Interviewer: The target is an HTH deoR-type domain-containing protein from Pediococcus: MTFKERQALRKQATIELNLGNIGEYEKLMRKAREANPDYETPLEKFWGSNNVKVVKRRKMVKELVEAGWDKKEIIERCGATDTTIRKDIRILKEIGTIKDKQEIS

The starting binder is an antibody Fv: VH: QITLKESGPTLVKPTQTLTLTCTFSGFSLNTAGIEISWIRQPPGKALEWLASIIHRVPPINNPSLKSRLTVTKDTSKNQVVLTMTNMDPVDTATYYCARSYRSGGRRSGFDVWGQGTLVTVSS VL: DIQMTQSPSSLSTSVGDRVTITCRASQGIRNALAWYQQKPGKAPKLLIYAASNLQSGVASRFSGSGSGTDFTFTISSLQPEDVATYFCQQHDRLPPTFGQGTKLEIK

Modelled complex:
């Protein structure tokens, strides 16, 4: 699969996402990833995932951490488990979306 | 120097939609950790939290009222707007906007309040 | 929702007396409790945050203590200007909730 063909898959995936077709979006992104596993999408680069639900949650986690919320508050607001929020924070720090020096109590 | 002020109608009829505006000065809602809340107090009764809004996060509404409440902001005008649908005489209350913040790992209480506006819902 | 129960609902006492008001949460709220003063026709005024921290500009005769479910607000020596309604508020859990208030009067 050529670069142009992979780019076409990603463009179509974006169209499906804008239409609310989450399953079709994820299918097309997986197909493009399998054809070139070294390519990192913008979502993977900034959020560590192409999964729409994970990205939406991680965007909220970033804003709440920057607003000074503690972990218990973030867990409640996001409706997620402690393990999930800890993983989100760790990944966001590793990729640089959140500064390493921010403490979450 | 920090101020908040509620504005809007003082009398509405049952089933009408209430729109209140909180205009604030001396701080920016773009500052991380700043939060503006709408709180009401029926005459002689306890305060009830309605909704809160912070920078870049969807507003949070009281679950008991969430389908009736919409909160929006205009950061360039230093305004937060509450819309409450299907008003009923039991919604007669003084409506406040208030500020809170987080700093150094601590959440403040509501440290600055508007003067409040009495909204009467009557046929 | 976390219910906040205050005791007493009203209190009449003399200038110079020690005043104690209690607030009980239906569930543990750590120290996420504030105390407010409200005079008739006025907005609430924050006195105490995080259970025991005095808000800037608030007189030192006001204090708070407690954690978990049981909290106490104290005026060490009542002054005439302290006639008001006092209430607690938790912010540990959504929605934040308020006590029903304690009306304080002077004999």
């Amino acid at each position: 699969m050529t670069f142009k063909e992979r780019q076409a898959l990603r463009k179509q995936a974006t169209i499906e996402l804008n239409l609310g077709n989450i399953g079709e979006y994820e299918k097309l992104m997986r197909k493009a990833r399998e054809a070139n596993p070294d390519y990192e999408t913008p979502l993977e680069k900034f959020w560590g995932s192409n999964n729409v639900k994970v990205v939406k949650r991680r965007k909220m986690v970033k804003e709440l951490v920057e607003a000074g919320w503690d972990k218990k508050e973030i867990i409640e607001r996001c409706g997620a488990t402690d393990t999930t929020i800890r993983k989100d924070i760790r990944i966001l720090k590793e990729i640089g979306t959140i500064k390493d020096k921010q403490e979450i109590s | 120097q920090i101020t908040l002020k509620e504005s809007g109608p003082t009398l509405v009829k049952p089933t009408q939609t209430l729109t209140l505006t909180c205009t604030f000065s001396g701080f920016s809602l773009n500052t991380a950790g700043i939060e503006i809340s709408w709180i009401r107090q029926p005459p002689g009764k306890a305060l009830e939290w309605l909704a809160s809004i912070i920078h870049r996060v969807p507003p949070i509404n009281n679950p008991s009222l969430k389908s009736r409440l919409t909160v929006t902001k205009d950061t360039s005008k230093n305004q937060v707007v509450l819309t409450m649908t299907n008003m009923d005489p039991v919604d007669t209350a003084t409506y406040y906007c208030a500020r809170s913040y987080r700093s150094g790992g601590r959440r403040s209480g509501f440290d600055v309040w508007g003067q409040g506006t009495l909204v009467t819902v009557s046929s | 929702d976390i219910q906040m129960t205050q005791s007493p609902s009203s209190l009449s006492t003399s200038v110079g007396d020690r005043v104690t008001i209690t607030c009980r949460a239906s569930q543990g709220i750590r120290n996420a409790l504030a105390w407010y003063q409200q005079k008739p026709g006025k907005a609430p005024k924050l006195l105490i945050y995080a259970a025991s921290n005095l808000q800037s500009g608030v007189a030192s005769r006001f204090s708070g203590s407690g954690s978990g479910t049981d909290f106490t607000f104290t005026i060490s020596s009542l002054q005439p200007e302290d006639v008001a309604t006092y209430f607690c508020q938790q912010h540990d859990r959504l929605p934040p909730t308020f006590g029903q208030g304690t009306k304080l009067e002077i004999k």

Where do they meet?

Designer: On a largely helical stretch of the target, from Met60 to Arg77, where Leu64 and Trp69 lie among charged residues. Binder residues are marked heavy or light and numbered sequentially along each chain. All structures and binding outcomes here are computational estimates, and none has been measured.

Interviewer: What happens in the first round, with heavy Arg102Gly and Arg107Trp?

Designer: Predicted binding is weaker than at the start. Both CDR-H3 arginines form salt bridges with target Glu73, and heavy Arg102 also rests against target Gly68 and Trp69. Losing these contacts may matter, but the variant cannot be placed reliably.

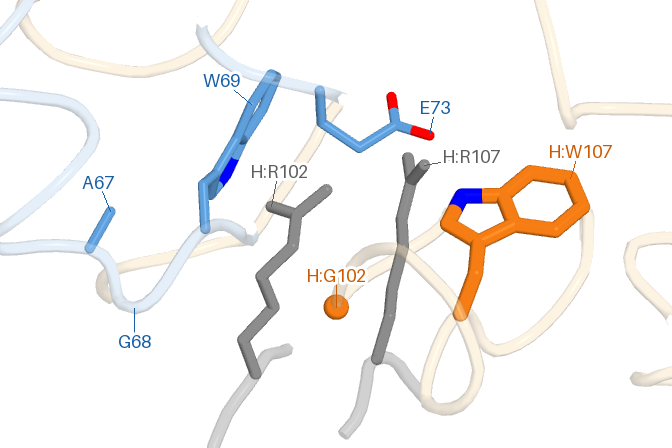
Heavy Arg102Gly and Arg107Trp near target Gly68, Trp69 and Glu73, with old side chains gray, new ones orange and target residues blue. Only one of the repeated predictions is pictured each time, with dashes for its possible hydrogen bonds; the text counts only contacts that most of the models share.

Interviewer: And light Arg30Tyr with Asp92Gln?

Designer: The predicted effect is negative. Light Arg30 in CDR-L1 pairs with target Asp70, and light Asp92 in CDR-L3 with target Lys72. Neutral replacements cannot keep those salt bridges, a plausible cost, though their own contacts are uncertain.

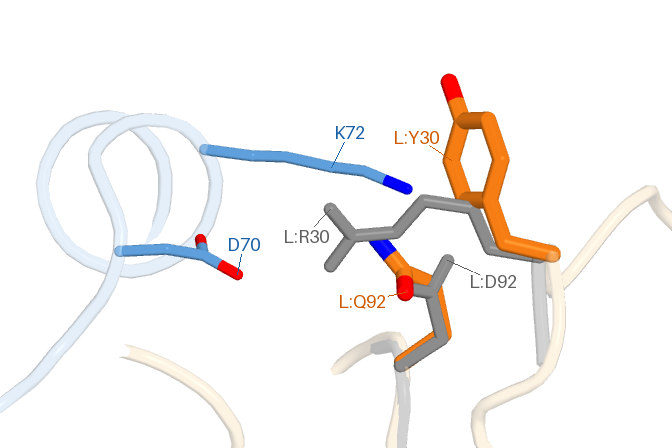
Light Arg30Tyr and Asp92Gln, laid onto the earlier pose, beside target Asp70 and Lys72.

Interviewer: What about heavy Ser103Glu?

Designer: It is predicted to bind more tightly and becomes the best design so far. Neither residue at this CDR-H3 position steadily touches the target, and light Arg30 stops leaning on target Lys72. The contacts offer no clear explanation.

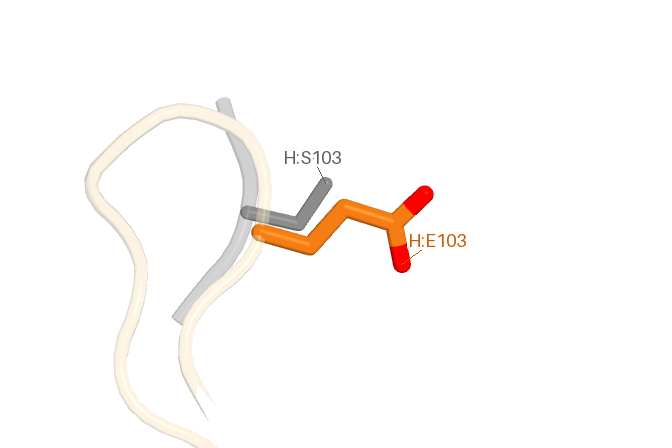
Heavy Ser103Glu, with no target residue close enough to draw.

Interviewer: Building on that, heavy Pro58Tyr with light Leu94Asn?

Designer: Predicted binding is far weaker. Heavy Pro58 in CDR-H2 touches target Met60, and its backbone hydrogen-bonds to target Arg77. Light Leu94 in CDR-L3 both touches and hydrogen-bonds to target Glu76. The variant has no dependable pose, and this round cannot separate the substitutions.

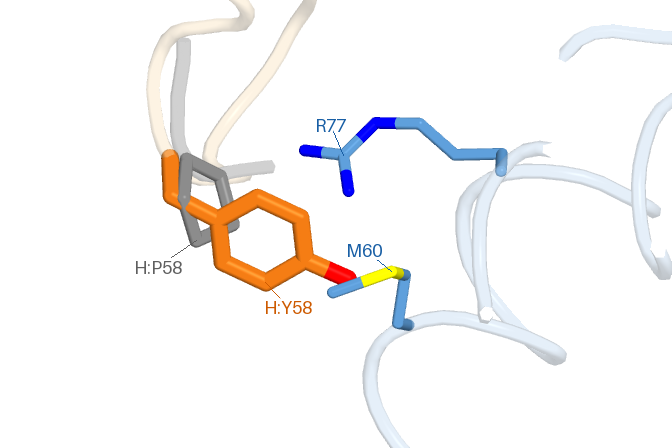
Heavy Pro58Tyr, laid onto the earlier pose, near target Met60 and Arg77.

Interviewer: How does light Arg30His fare?

Designer: It is predicted to bind much more weakly. The arginine bridges to target Asp70 despite the like charge of target Lys72 nearby. Histidine, shorter and mostly neutral, probably cannot replace that bridge, although its placement is unresolved.

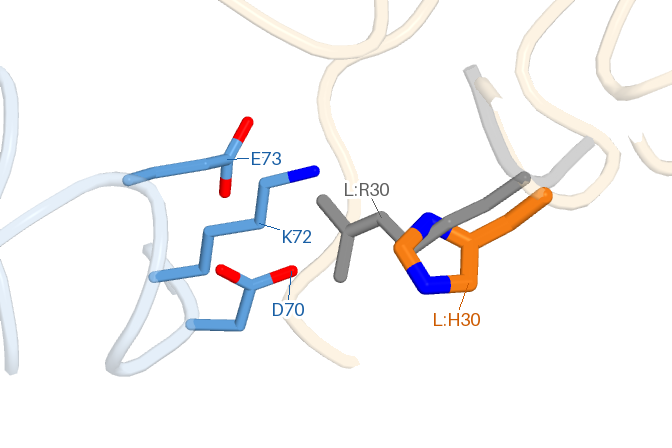
Light Arg30His, laid onto the earlier pose, near target Asp70, Lys72 and Glu73.

Interviewer: Heavy Val57Trp together with Arg102Phe?

Designer: The pair is predicted to be very damaging. Heavy Val57 nestles against target Met60, Glu63 and Leu64, where tryptophan may be too large, while phenylalanine gives up the charge facing target Glu73. Without a trustworthy pose, neither explanation is established.

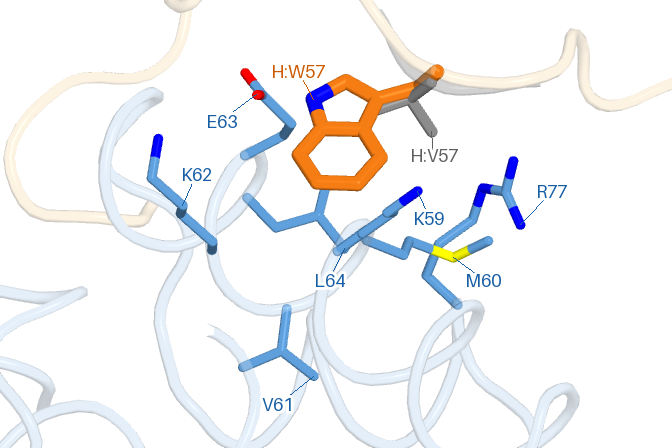
Heavy Val57Trp, laid onto the earlier pose, among target Met60, Glu63 and Leu64.

Interviewer: And heavy Pro58Ala alone?

Designer: The predicted effect is strongly negative, and the new contacts are unclear. Proline's ring may hold the backbone in shape for its bond to target Arg77, something neither alanine nor the earlier tyrosine would reproduce.

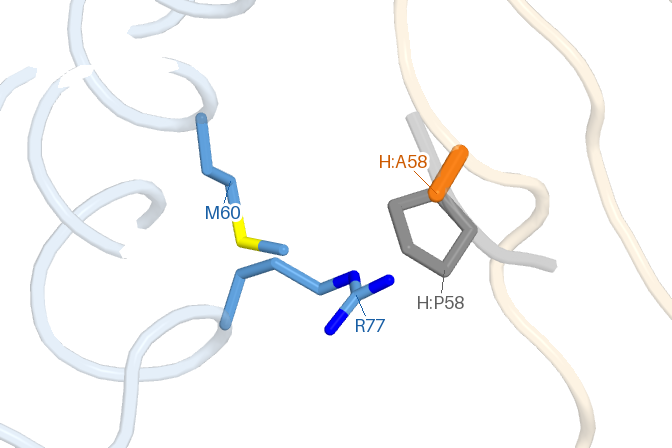
Heavy Pro58Ala beside target Met60 and Arg77.

Interviewer: What of heavy Ile60Trp with light Leu94Arg?

Designer: Predicted binding is weaker. Heavy Ile60 in CDR-H2 lies against target Arg77, and light Leu94 against neighbouring Glu76. Extra bulk or positive charge may fit poorly there, but no reliable arrangement emerges.

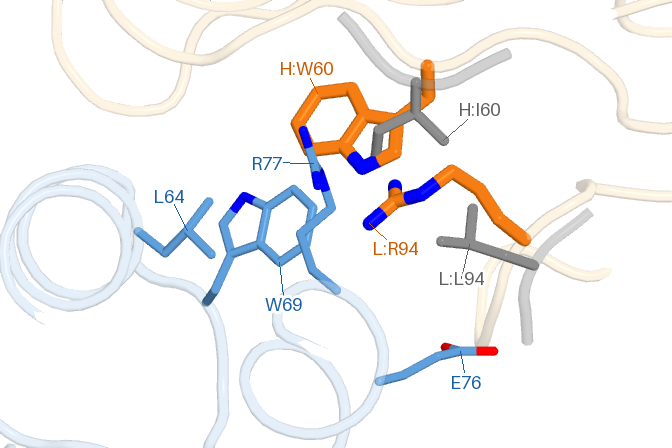
Heavy Ile60Trp and light Leu94Arg near target Trp69, Glu76 and Arg77.

Interviewer: What does light Arg93Ser do?

Designer: It is predicted to be advantageous and is kept. The CDR-L3 arginine, by now bridging to target Glu76, sits close to the positive target Lys72. Serine hydrogen-bonds to that lysine instead, as does the backbone of light Asp92. The new bonds and reduced repulsion apparently outweigh the lost bridge.

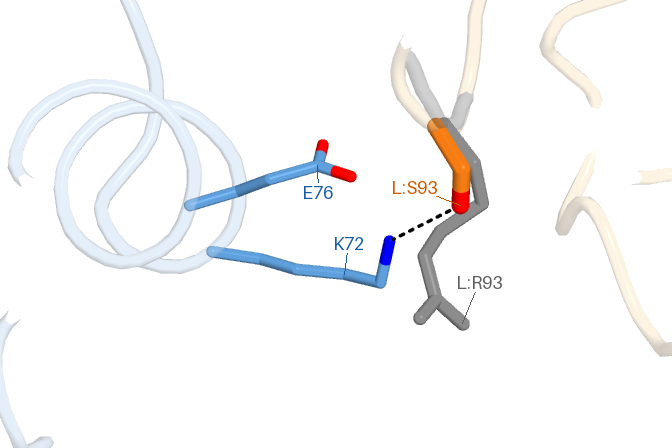
Light Arg93Ser with target Lys72 and Glu76.

Interviewer: Then heavy Arg56Tyr with light Ser93Asp?

Designer: That variant is predicted to bind far more weakly. It removes heavy Arg56's salt bridge from CDR-H2 to target Glu63 and replaces the serine bonded to target Lys72. Aspartate might also repel target Glu76, but the pose is uncertain and either substitution could be responsible.

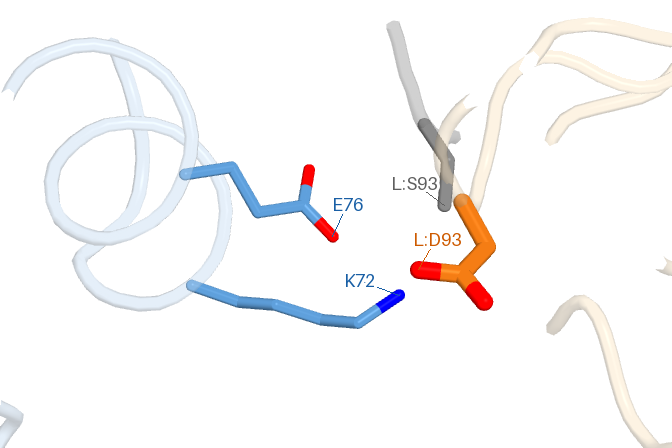
Light Ser93Asp with target Lys72 and Glu76.

Interviewer: How about heavy Ile60Asn?

Designer: Predicted binding is about the same, so it is not adopted in this round. Asparagine lies against target Arg77 as isoleucine does, suggesting that this contact needn't be hydrophobic.

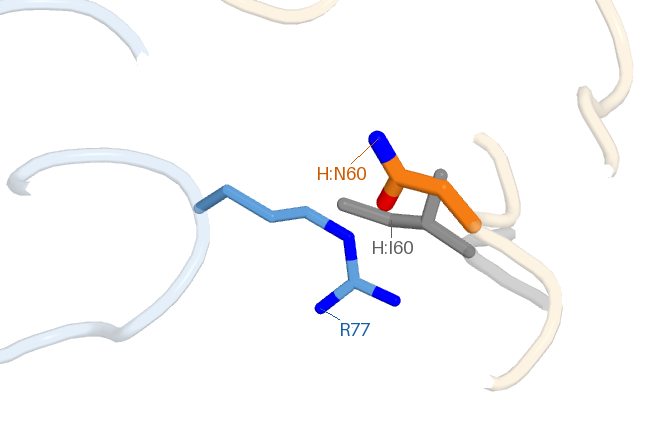
Heavy Ile60Asn beside target Arg77.

Interviewer: And light Ala32Lys with Pro95Arg?

Designer: Predicted binding is stronger, and both carry forward. Neither original residue has a steady target contact, nor does light Arg95, but light Lys32 in CDR-L1 forms a salt bridge with target Asp70. In CDR-L3, light Leu94 gains packing against target Trp69 and light Asp92 against target Lys72, while the two recent hydrogen bonds to that lysine disappear. The added bridge or a resettled loop could explain the gain.

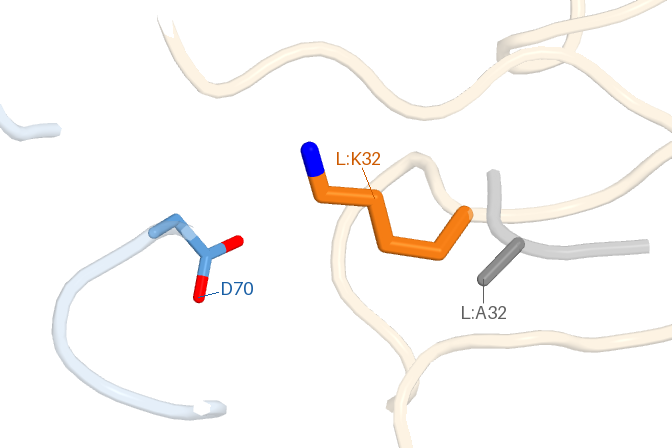
Light Ala32Lys beside target Asp70.

Interviewer: What if heavy Ile60Asn returns alongside light Pro96Leu?

Designer: The predicted effect is positive, making this the best design so far. Heavy Asn60 keeps the contact with target Arg77, and light Ser93 gains a hydrogen bond to target Glu76. Light position 96 has no steady target contact before or after. Since the asparagine was neutral earlier, leucine may help by reshaping CDR-L3, though it is never tried alone.

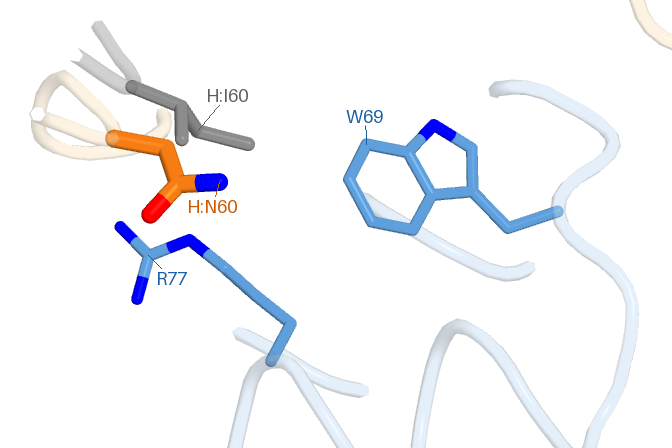
Heavy Ile60Asn near target Trp69 and Arg77.

Interviewer: What about light Leu94Tyr?

Designer: It is predicted to bind more weakly. Leucine touches target Trp69, Glu73, Glu76 and Arg77. Tyrosine keeps the backbone bond to Glu76 but no longer touches Glu73, and its large ring may fit less comfortably.

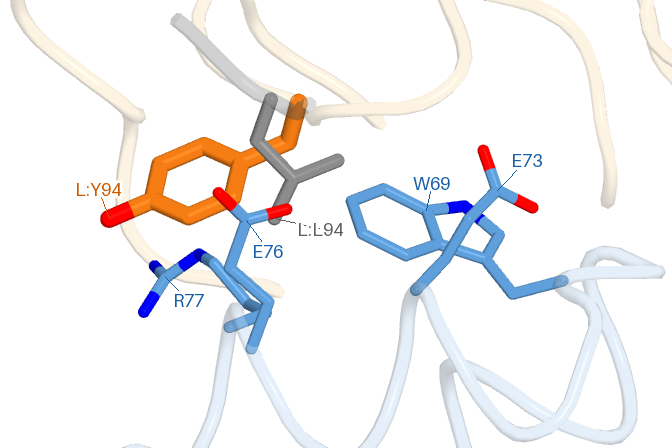
Light Leu94Tyr among target Trp69, Glu73, Glu76 and Arg77.

Interviewer: How does heavy Arg106Ser fare?

Designer: Predicted binding is essentially unchanged, and it is not kept. This CDR-H3 arginine only grazes target Gly68, and serine makes no steady contact, so there seems little to lose.

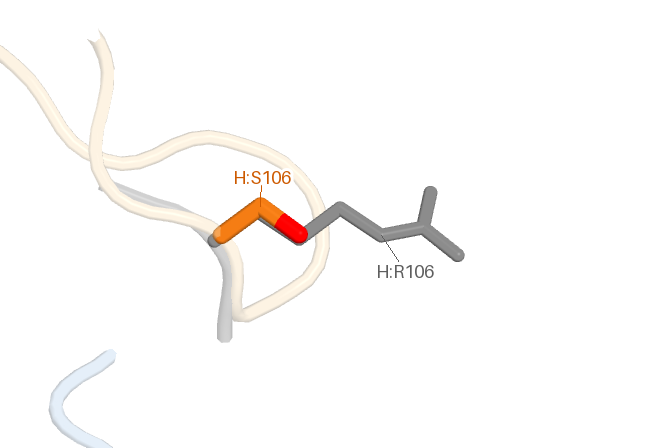
Heavy Arg106Ser, with no target residue close enough to draw.

Interviewer: And light Leu94Asn by itself?

Designer: It is predicted to be tolerated, with no clear gain, so leucine stays. Like tyrosine, asparagine loses contact with target Glu73, but it adds hydrogen bonds to target Glu76 and the Arg77 backbone, which may compensate. This points to heavy Pro58Tyr as the problem in their earlier pairing, though the background differs.

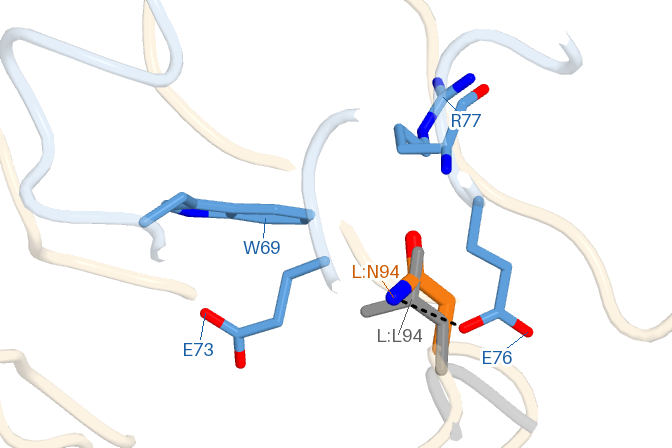
Light Leu94Asn among target Trp69, Glu73, Glu76 and Arg77.

Interviewer: What does light Asn53Thr do?

Designer: The predicted effect is neutral, and asparagine stays. Neither side chain at this CDR-L2 position steadily engages the target.

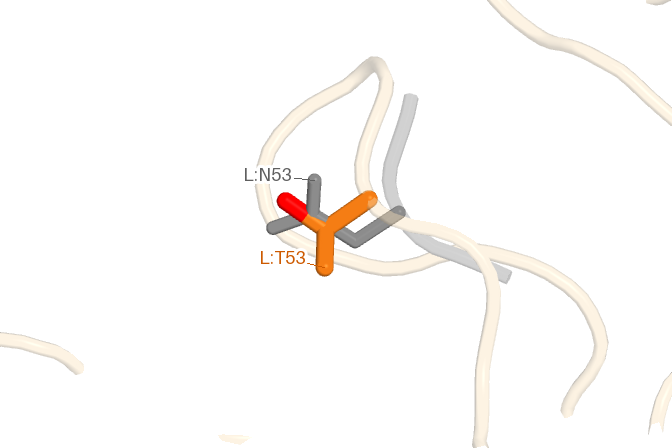
Light Asn53Thr, with no target residue close enough to draw.

Interviewer: And heavy Arg102Ile?

Designer: Predicted binding is about level, so arginine remains. Isoleucine preserves the packing against target Gly68 and Trp69, while heavy Arg107 takes over the bridge to target Glu73. The first round removed both arginines, leaving no such backup.

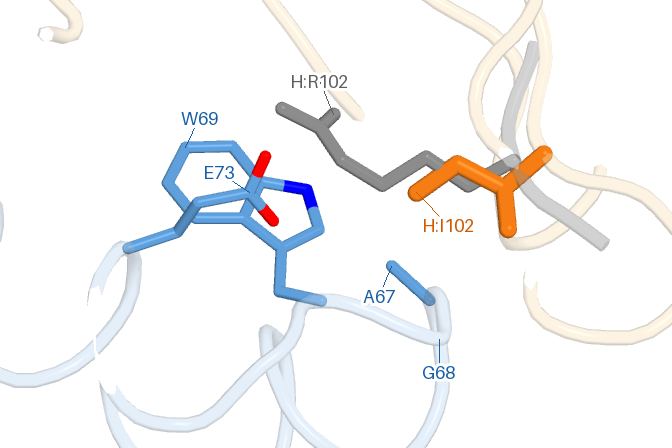
Heavy Arg102Ile near target Gly68, Trp69 and Glu73.

Interviewer: Which design is best overall?

Designer: The one carrying heavy Ile60Asn and Ser103Glu with light Ala32Lys, Arg93Ser, Pro95Arg and Pro96Leu: VH: QITLKESGPTLVKPTQTLTLTCTFSGFSLNTAGIEISWIRQPPGKALEWLASIIHRVPPNNNPSLKSRLTVTKDTSKNQVVLTMTNMDPVDTATYYCARSYREGGRRSGFDVWGQGTLVTVSS VL: DIQMTQSPSSLSTSVGDRVTITCRASQGIRNKLAWYQQKPGKAPKLLIYAASNLQSGVASRFSGSGSGTDFTFTISSLQPEDVATYFCQQHDSLRLTFGQGTKLEIK

It is predicted to bind far more tightly than the start, with moderate confidence in the modelled interface.

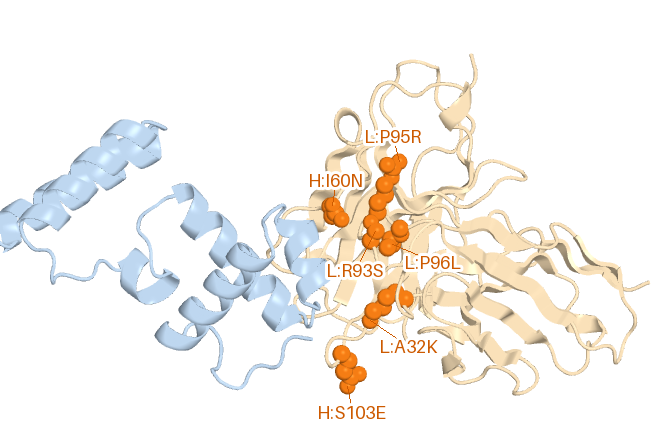
The whole final complex, with the target pale blue, the binder pale orange and side chains that differ from the start as orange spheres.

Interviewer: What does this target want from a binder?

Designer: The predictions favor compact packing from heavy Ile54 against target Trp69 and heavy Val57 against target Met60 and Leu64, with heavy Pro58 presenting its backbone to target Arg77. Around these they favor complementary charges: heavy Arg56 for target Glu63, a CDR-H3 arginine for target Glu73, light Arg30 for target Asp70 and light Asp92 for target Lys72. Small, polar serine suits light position 93, while heavy 60 and light 94 accept a medium-sized aliphatic residue or asparagine. The predictions disfavor replacing heavy Pro58 or light Arg30, and every variant that brings a bulky aromatic into this interface has weaker predicted binding.